# Mutating a nanobody against a DUF2948 protein

The surface this nanobody covers is built mostly from beta strands, with a short loop alongside, and it mixes greasy side chains with charged and polar ones. It belongs to a DUF2948 domain-containing protein from Candidatus Pelagibacterales, and the sequence used here may be just one domain of that protein.

Target: MKLNAIDTEELKIIATVLQDGLIEVNDVKYLPSIRTFVVMITRFMWEEKIVNKTNYRTKAVLVFEDVLAAHARNIDQMDKAKVLELLTFNFYYNKSKNIEIELLFNNDATIKLETEVVQAKLEDQGEPWTVDEINKNNDT

Starting nanobody: QVQLVESGGGLVQPGRSLRLSCAASGYNISNAFMAWYRQAPGKQRELVASILISIYTKYADSVKGRFTISRDNGKNTVYLQMNSLKPEDTAVYYCNVIDTDYWGQGTQVTVSS

A model of the two together, with the target as the first chain:
């Protein structure tokens, strides 16, 4: 799967595709010198579940461009192996007309990105694998 | 101790190709976010290409379709393939681990007839 988002409606589609995605803290990076936020995510393939009733996961990269600032809340960045479950995105315009994009995780963890425009990309990496059910933390 | 060593620069005629190498030691580039920058005399240093994850790459508009960034994890080396070189590509080219102080010494590329 390869998706691009240049507005908030397209960003909602990416959020739906990524629901219950699993992210290790170590796989989250903000690169301020190139204004880029990068996440490696193990996504549940909801499209396969809905259409073919198959339970697959795959690796995917999520990239946000034009990121001016990134702030984490309730995330211990030293706990590199900690797994976060992505629930959804929130977004709103701030007083400067910039966009605040909030990635919402389980246990009240959040990452807030300030951007000038919506520019996000999602791309699957490698081959999917089967799982027995929607499993947040392991291979059962 | 981290070292990045660029090589492969030189003087070439317009329309020719060069391949730059950035060999890393003391740092494992397989999990790194790597970039090539360039700086011409009297100009700002500019991002040319970056490789953020295995296959996710970005390029400056001025080099899209002509330059390709890649890496060989077995050799712990990042490459910049530069095709269809133009005089405006003349610069010192630097390898960098993005958002760190790890820079190479630079390699000169000169494109002149």

Residues are numbered sequentially along each chain, not by an antibody scheme. All structures here are predictions, and every effect on binding is judged from the modelled interface, not from an experiment. Each mutant is made from the running best and compared with it.

## F33->Q and I55->L

The nanobody's F33, in CDR1, lies against the target's K29 and L31, while its I55, in CDR2, rests on the target's Q125. With both replaced, computed binding goes up, and this mutant becomes the running best.

Q33 keeps L31 but lets go of K29, and L55 only grazes Q125. The nanobody's I53 also picks up the target's V39. Swapping a rigid ring for a flexible amide may let the loops settle more comfortably, but this pair cannot tell us which mutation matters.

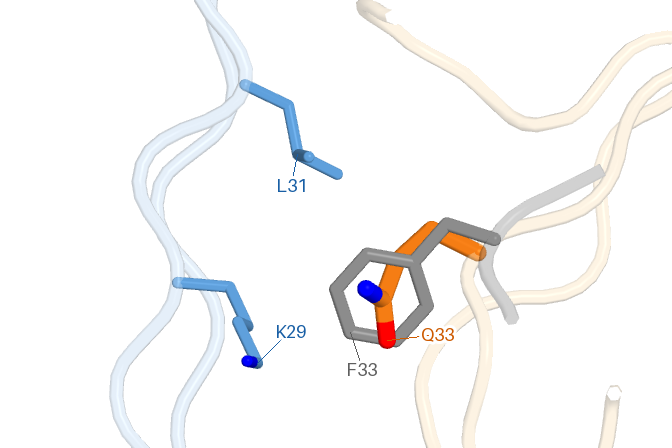
F33->Q beside the target's K29 and L31, with the old side chain in gray, the new one in orange and target residues in blue. Only one of the repeated predictions is pictured each time, with dashes for its possible hydrogen bonds; the text goes by what most predictions agree on, which may be fewer bonds.

## Y56->S

Y56 in CDR2 spreads its ring over the target's V61, V63 and K121. Cutting it down to serine leaves predicted binding essentially unchanged, and the running best keeps its tyrosine.

S56 hardly reaches K121, but its neighbours adjust. The nanobody's S54 meets the target's V61, and L52 trades L31 and I34 for V38 and V63, although I53 loses V39. Covering the same valines with other residues probably makes up for the missing ring.

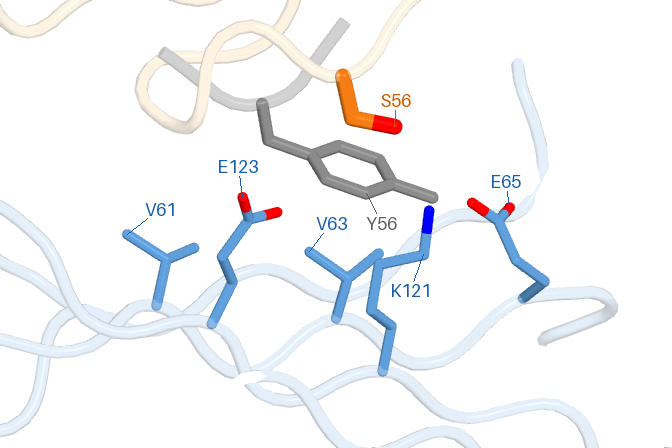
Y56->S with the target's V61, V63, E65, K121 and E123.

## I98->V

I98 in CDR3 touches the target's L31 and I34, the hydrophobic residues flanking the short loop. Valine is only one carbon smaller, yet the mutant is a far poorer predicted binder and is dropped.

The model cannot place this nanobody with confidence, so there are no new contacts to inspect. The size of the drop is unexplained.

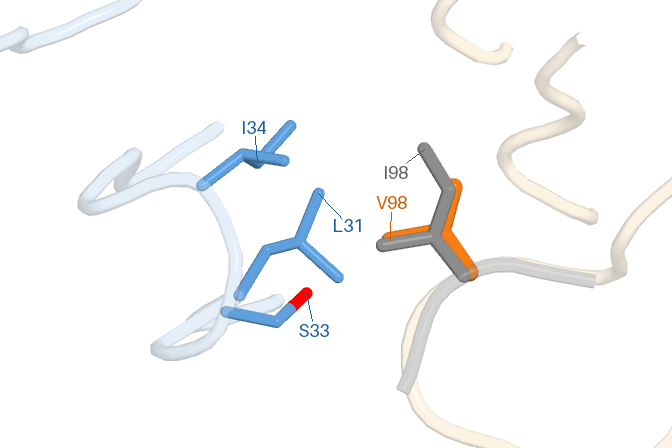
I98->V laid onto the earlier design's pose, near the target's L31, S33 and I34.

## S50->G and L55->V

Both positions are in CDR2, where S50 has no lasting contact with the target and L55 just brushes Q125. The modelled interface improves, and both mutations are carried forward.

G50 stays clear of the target too, but V55 sits properly against Q125, and the nanobody's L52 gains the target's V38. The compact valine may fit better, or glycine may give the loop useful freedom. The two effects cannot be separated.

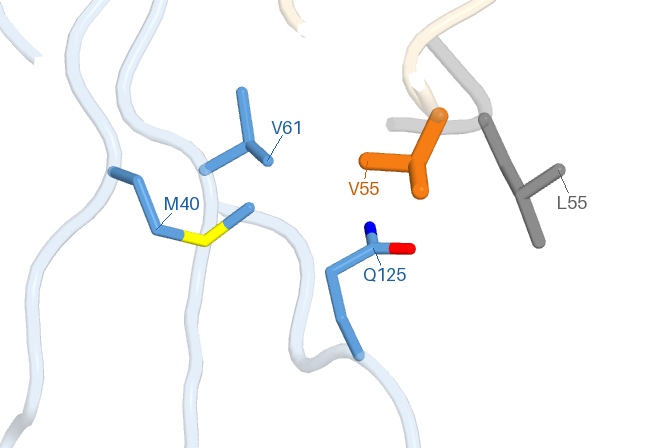
L55->V with the target's M40, V61 and Q125.

## L52->Q

L52 in CDR2 now lies among the target's L31, I34 and V38. With glutamine in its place, computed binding goes down, so the leucine stays.

Q52 holds on to L31 and I34 but loses V38. The nanobody's Y56 leaves V61 and hydrogen-bonds to the target's E65, while K58 bonds to the backbone of the target's I34. The likely cost is a polar amide pressed against greasy side chains that cannot replace its hydrogen bonds to water.

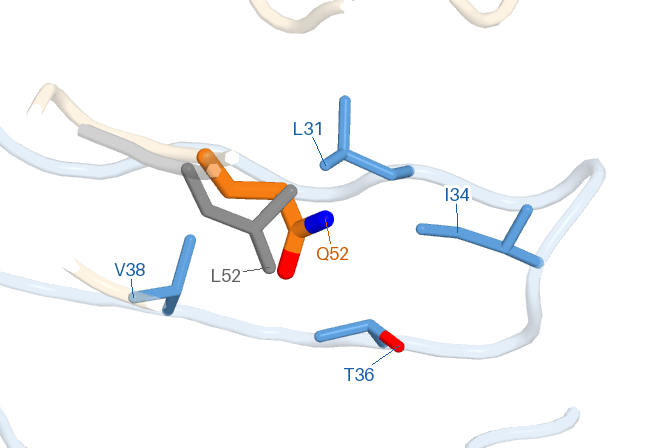
L52->Q among the target's L31, I34, T36 and V38.

## V55->Y

The nanobody's V55 leans on the target's Q125. A much larger tyrosine makes no real difference to predicted binding and is not adopted.

Y55 only skims Q125, and the nanobody's L52 slips off the target's I34. Position 55 seems to lie at the rim, where extra bulk has room but little to grip.

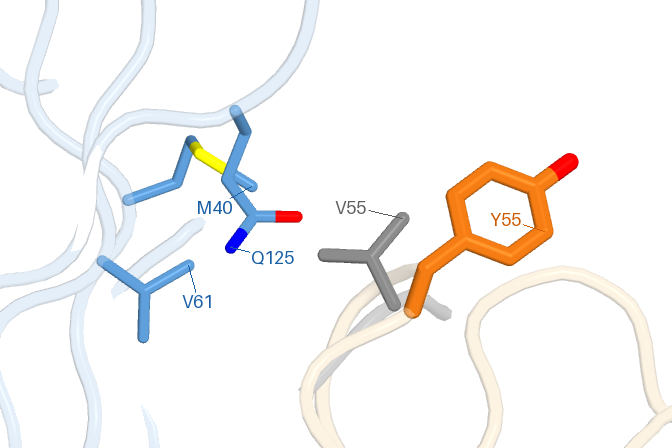
V55->Y with the target's M40, V61 and Q125.

## Q33->R and K58->S

The nanobody's Q33 touches the target's L31. Its K58, in CDR2, hydrogen-bonds to the target's T36 and forms a salt bridge with E65. Changing both makes the modelled interface deteriorate sharply, and the pair is discarded.

No reliable binding pose emerges. Serine cannot make the salt bridge, and arginine would bring a positive charge near the target's K29. Either or both could be responsible.

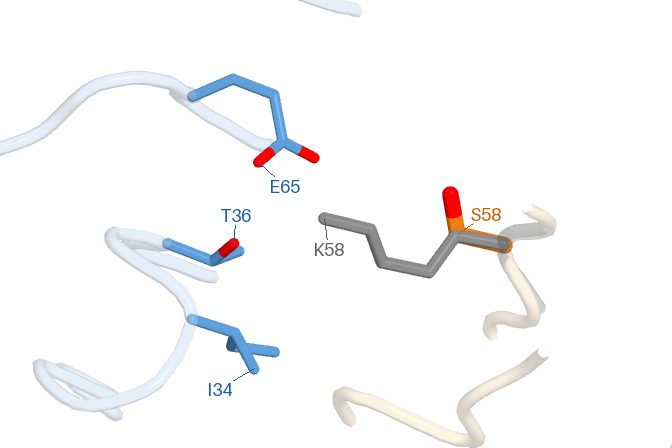
K58->S laid onto the earlier design's pose, near the target's I34, T36 and E65.

## Q33->F

This mutation restores the starting phenylalanine in CDR1, where Q33 contacts the target's L31. Predicted binding is greatly reduced, and glutamine stays.

F33 regains K29 alongside L31, but CDR2 pays for it: L52 loses the target's V38 and I53 loses V39. The ring may hold the nanobody slightly off the strand carrying those valines. Since nothing else is mutated, this shows that the predictions prefer glutamine in this background, even though phenylalanine touches more of the target.

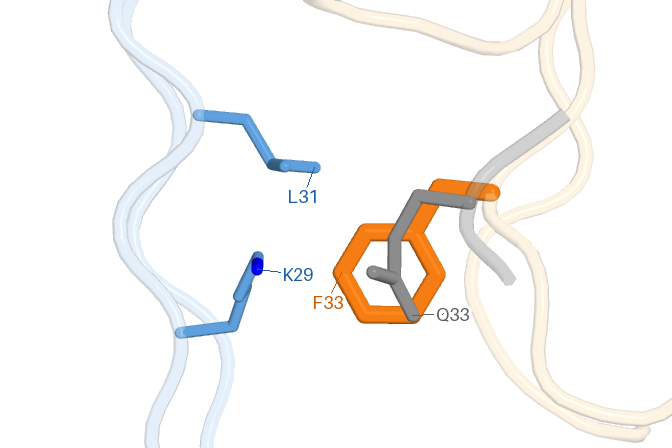
Q33->F beside the target's K29 and L31.

## I53->G and K58->Y

I53 in CDR2 reaches across the target's D27, V38, V39, M40 and V61, while K58 links to T36 and E65. The double mutant is a much poorer predicted binder and is set aside.

Its position on the target is uncertain. Glycine removes a side chain from a largely hydrophobic patch and tyrosine removes a positive charge, so there are two plausible causes.

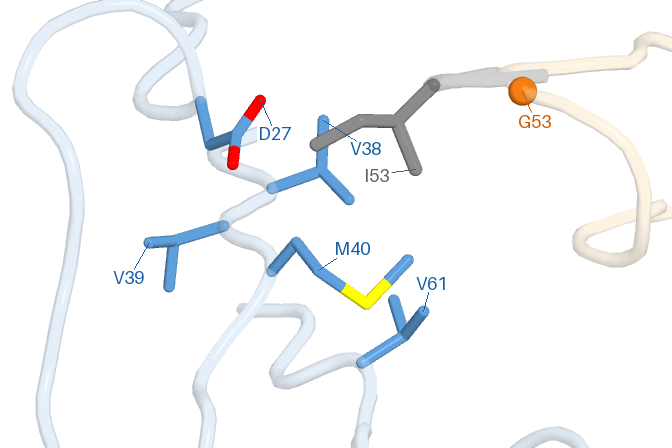
I53->G laid onto the earlier design's pose, with the target's D27, V38, V39, M40 and V61.

## D99->P

D99 in CDR3 nestles against the target's L31, P32 and S33, hydrogen-bonding to both the backbone and the side chain of S33. With proline here, computed binding goes down steeply, so the aspartate is retained.

The model finds no convincing way to dock the mutant. Proline's side chain cannot form those hydrogen bonds, and its ring restricts the backbone, which may also distort this short CDR3.

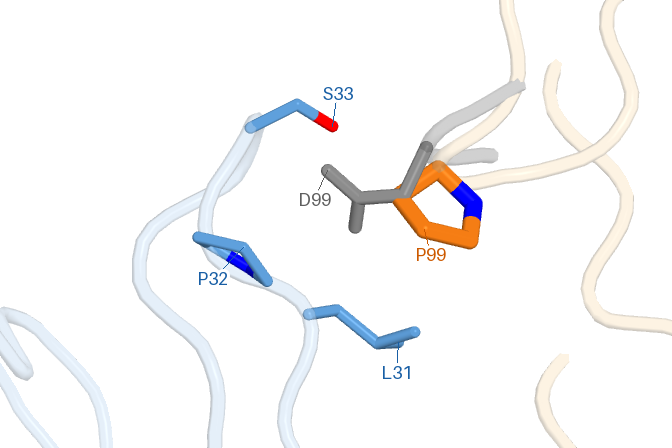
D99->P laid onto the earlier design's pose, beside the target's L31, P32 and S33.

## L52->A

Here the nanobody's L52, which contacts the target's L31, I34 and V38, shrinks to a methyl group. Predicted binding is about the same, and the running best stands.

A52 makes only glancing contact with L31 and V38. As with glutamine, the nanobody's Y56 gives up V61 for a hydrogen bond to E65, and K58 bonds to the backbone of I34. K58 also lies closer against E65. Since the two mutants rearrange so similarly, glutamine's penalty probably comes from its polar group more than from losing leucine.

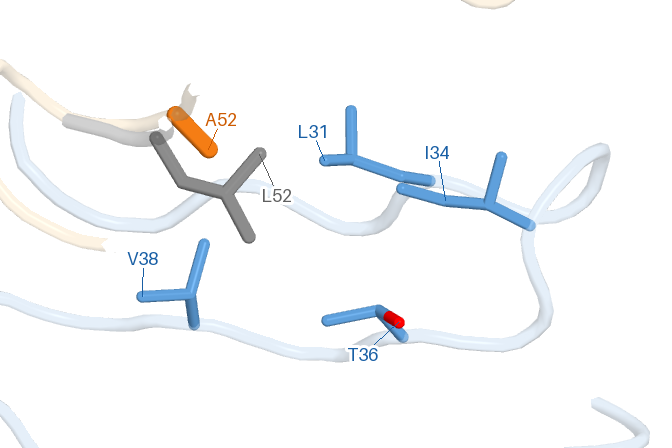
L52->A among the target's L31, I34, T36 and V38.

## K58->Y

This time the nanobody's K58, partner to the target's T36 and E65, is mutated alone. The modelled interface deteriorates badly, and lysine stays.

Y58 rests against the target's I34, but the hydrogen bond and salt bridge are gone. Hydrophobic contact appears to be a poor substitute for them. Losing the lysine could also account for both earlier double mutants involving this position, so they say little about R33 or G53.

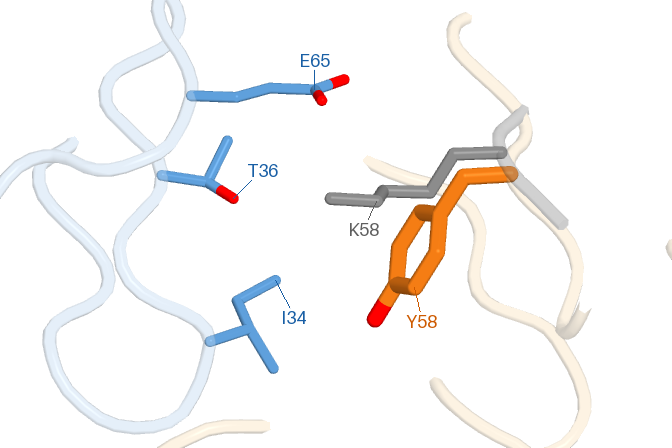
K58->Y with the target's I34, T36 and E65.

## I98->V, in a different background

The nanobody's I98 still touches the target's L31 and I34, but the running best has acquired G50 and V55 since this mutation was first tried. Now predicted binding is roughly unchanged, and isoleucine is kept.

V98 preserves the contacts with L31 and I34, though the nanobody's L52 loses V38. The contacts do not explain why the two attempts differ. The CDR2 mutations may make the pose more forgiving, or the earlier prediction may have been fragile.

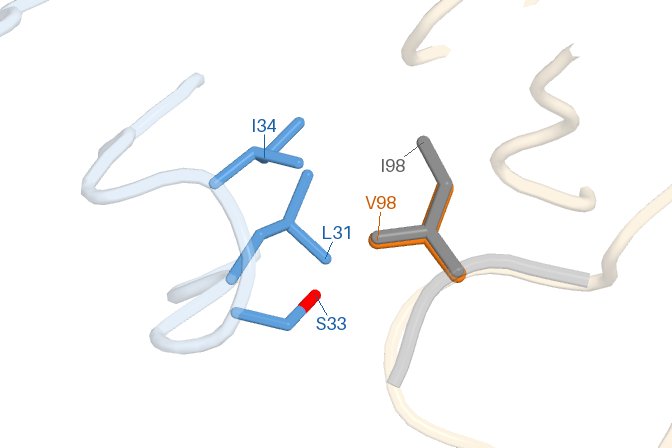
I98->V near the target's L31, S33 and I34.

## I53->L

The nanobody's I53 covers the target's D27, V38, V39, M40 and V61. Its isomer leucine gives a better predicted binder, which becomes the running best.

L53 keeps D27, V38, V39 and M40, and exchanges V61 for K29. Leucine branches one carbon farther from the backbone, which likely lets it reach the hydrocarbon part of K29 without leaving the greasy patch.

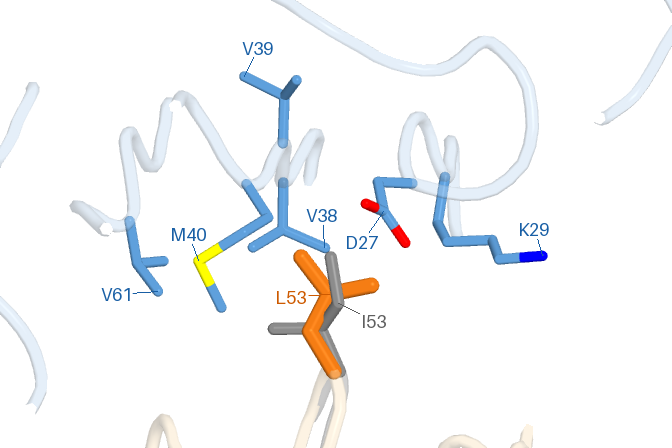
I53->L with the target's D27, K29, V38, V39, M40 and V61.

## L52->F and Y56->R

In the running best, L52 touches the target's L31 and V38, and Y56 lies over V61, V63 and E123. With both mutations, predicted binding is heavily reduced, and neither is kept.

There is no trustworthy pose to examine. Both positions have tolerated smaller residues, so phenylalanine may crowd its site, or arginine may sit badly over the valines despite the nearby glutamate. The pair leaves this open.

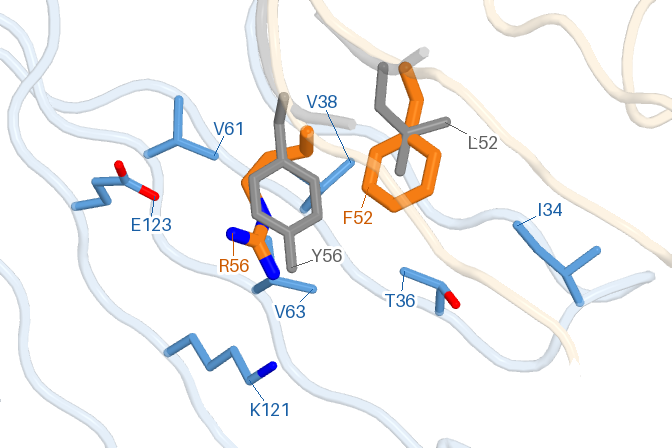
L52->F and Y56->R with the target's I34, T36, V38, V61, V63, K121 and E123.

## What this target wants

The overall best design carries F33->Q, S50->G, I53->L and I55->V. It is a far better predicted binder than the starting nanobody, and its interface is modelled with confidence.

Final nanobody: QVQLVESGGGLVQPGRSLRLSCAASGYNISNAQMAWYRQAPGKQRELVAGILLSVYTKYADSVKGRFTISRDNGKNTVYLQMNSLKPEDTAVYYCNVIDTDYWGQGTQVTVSS

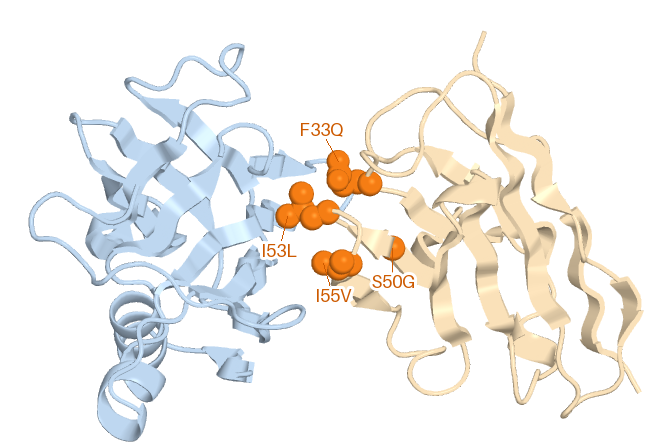
The whole final complex, with the target in pale blue, the nanobody in pale orange and side chains that differ from the start as orange spheres.

The predictions favor a hydrophobic centre held between polar anchors. At the centre, leucine at nanobody position 53 does better than isoleucine on the patch around the target's V38, V39 and M40. One anchor is the positively charged K58, paired with the target's E65 and T36. The other is D99, hydrogen-bonded to the target's S33, although only proline was tried in its place.

Around the target's L31, the predictions favor glutamine over phenylalanine at nanobody position 33 and a nonpolar residue at 52, where leucine or alanine will do. Isoleucine is the safer choice at 98, since valine is tolerated in only one of two backgrounds. The framework's L47 also touches the target's I34 but was never varied. Positions 55 and 56 are more forgiving, and G50 and V55 earn their place only as a pair.

The things to avoid, on these predictions, are giving up the lysine at 58, proline at 99, phenylalanine at 33, a polar amide at 52, and the combination of F52 with R56.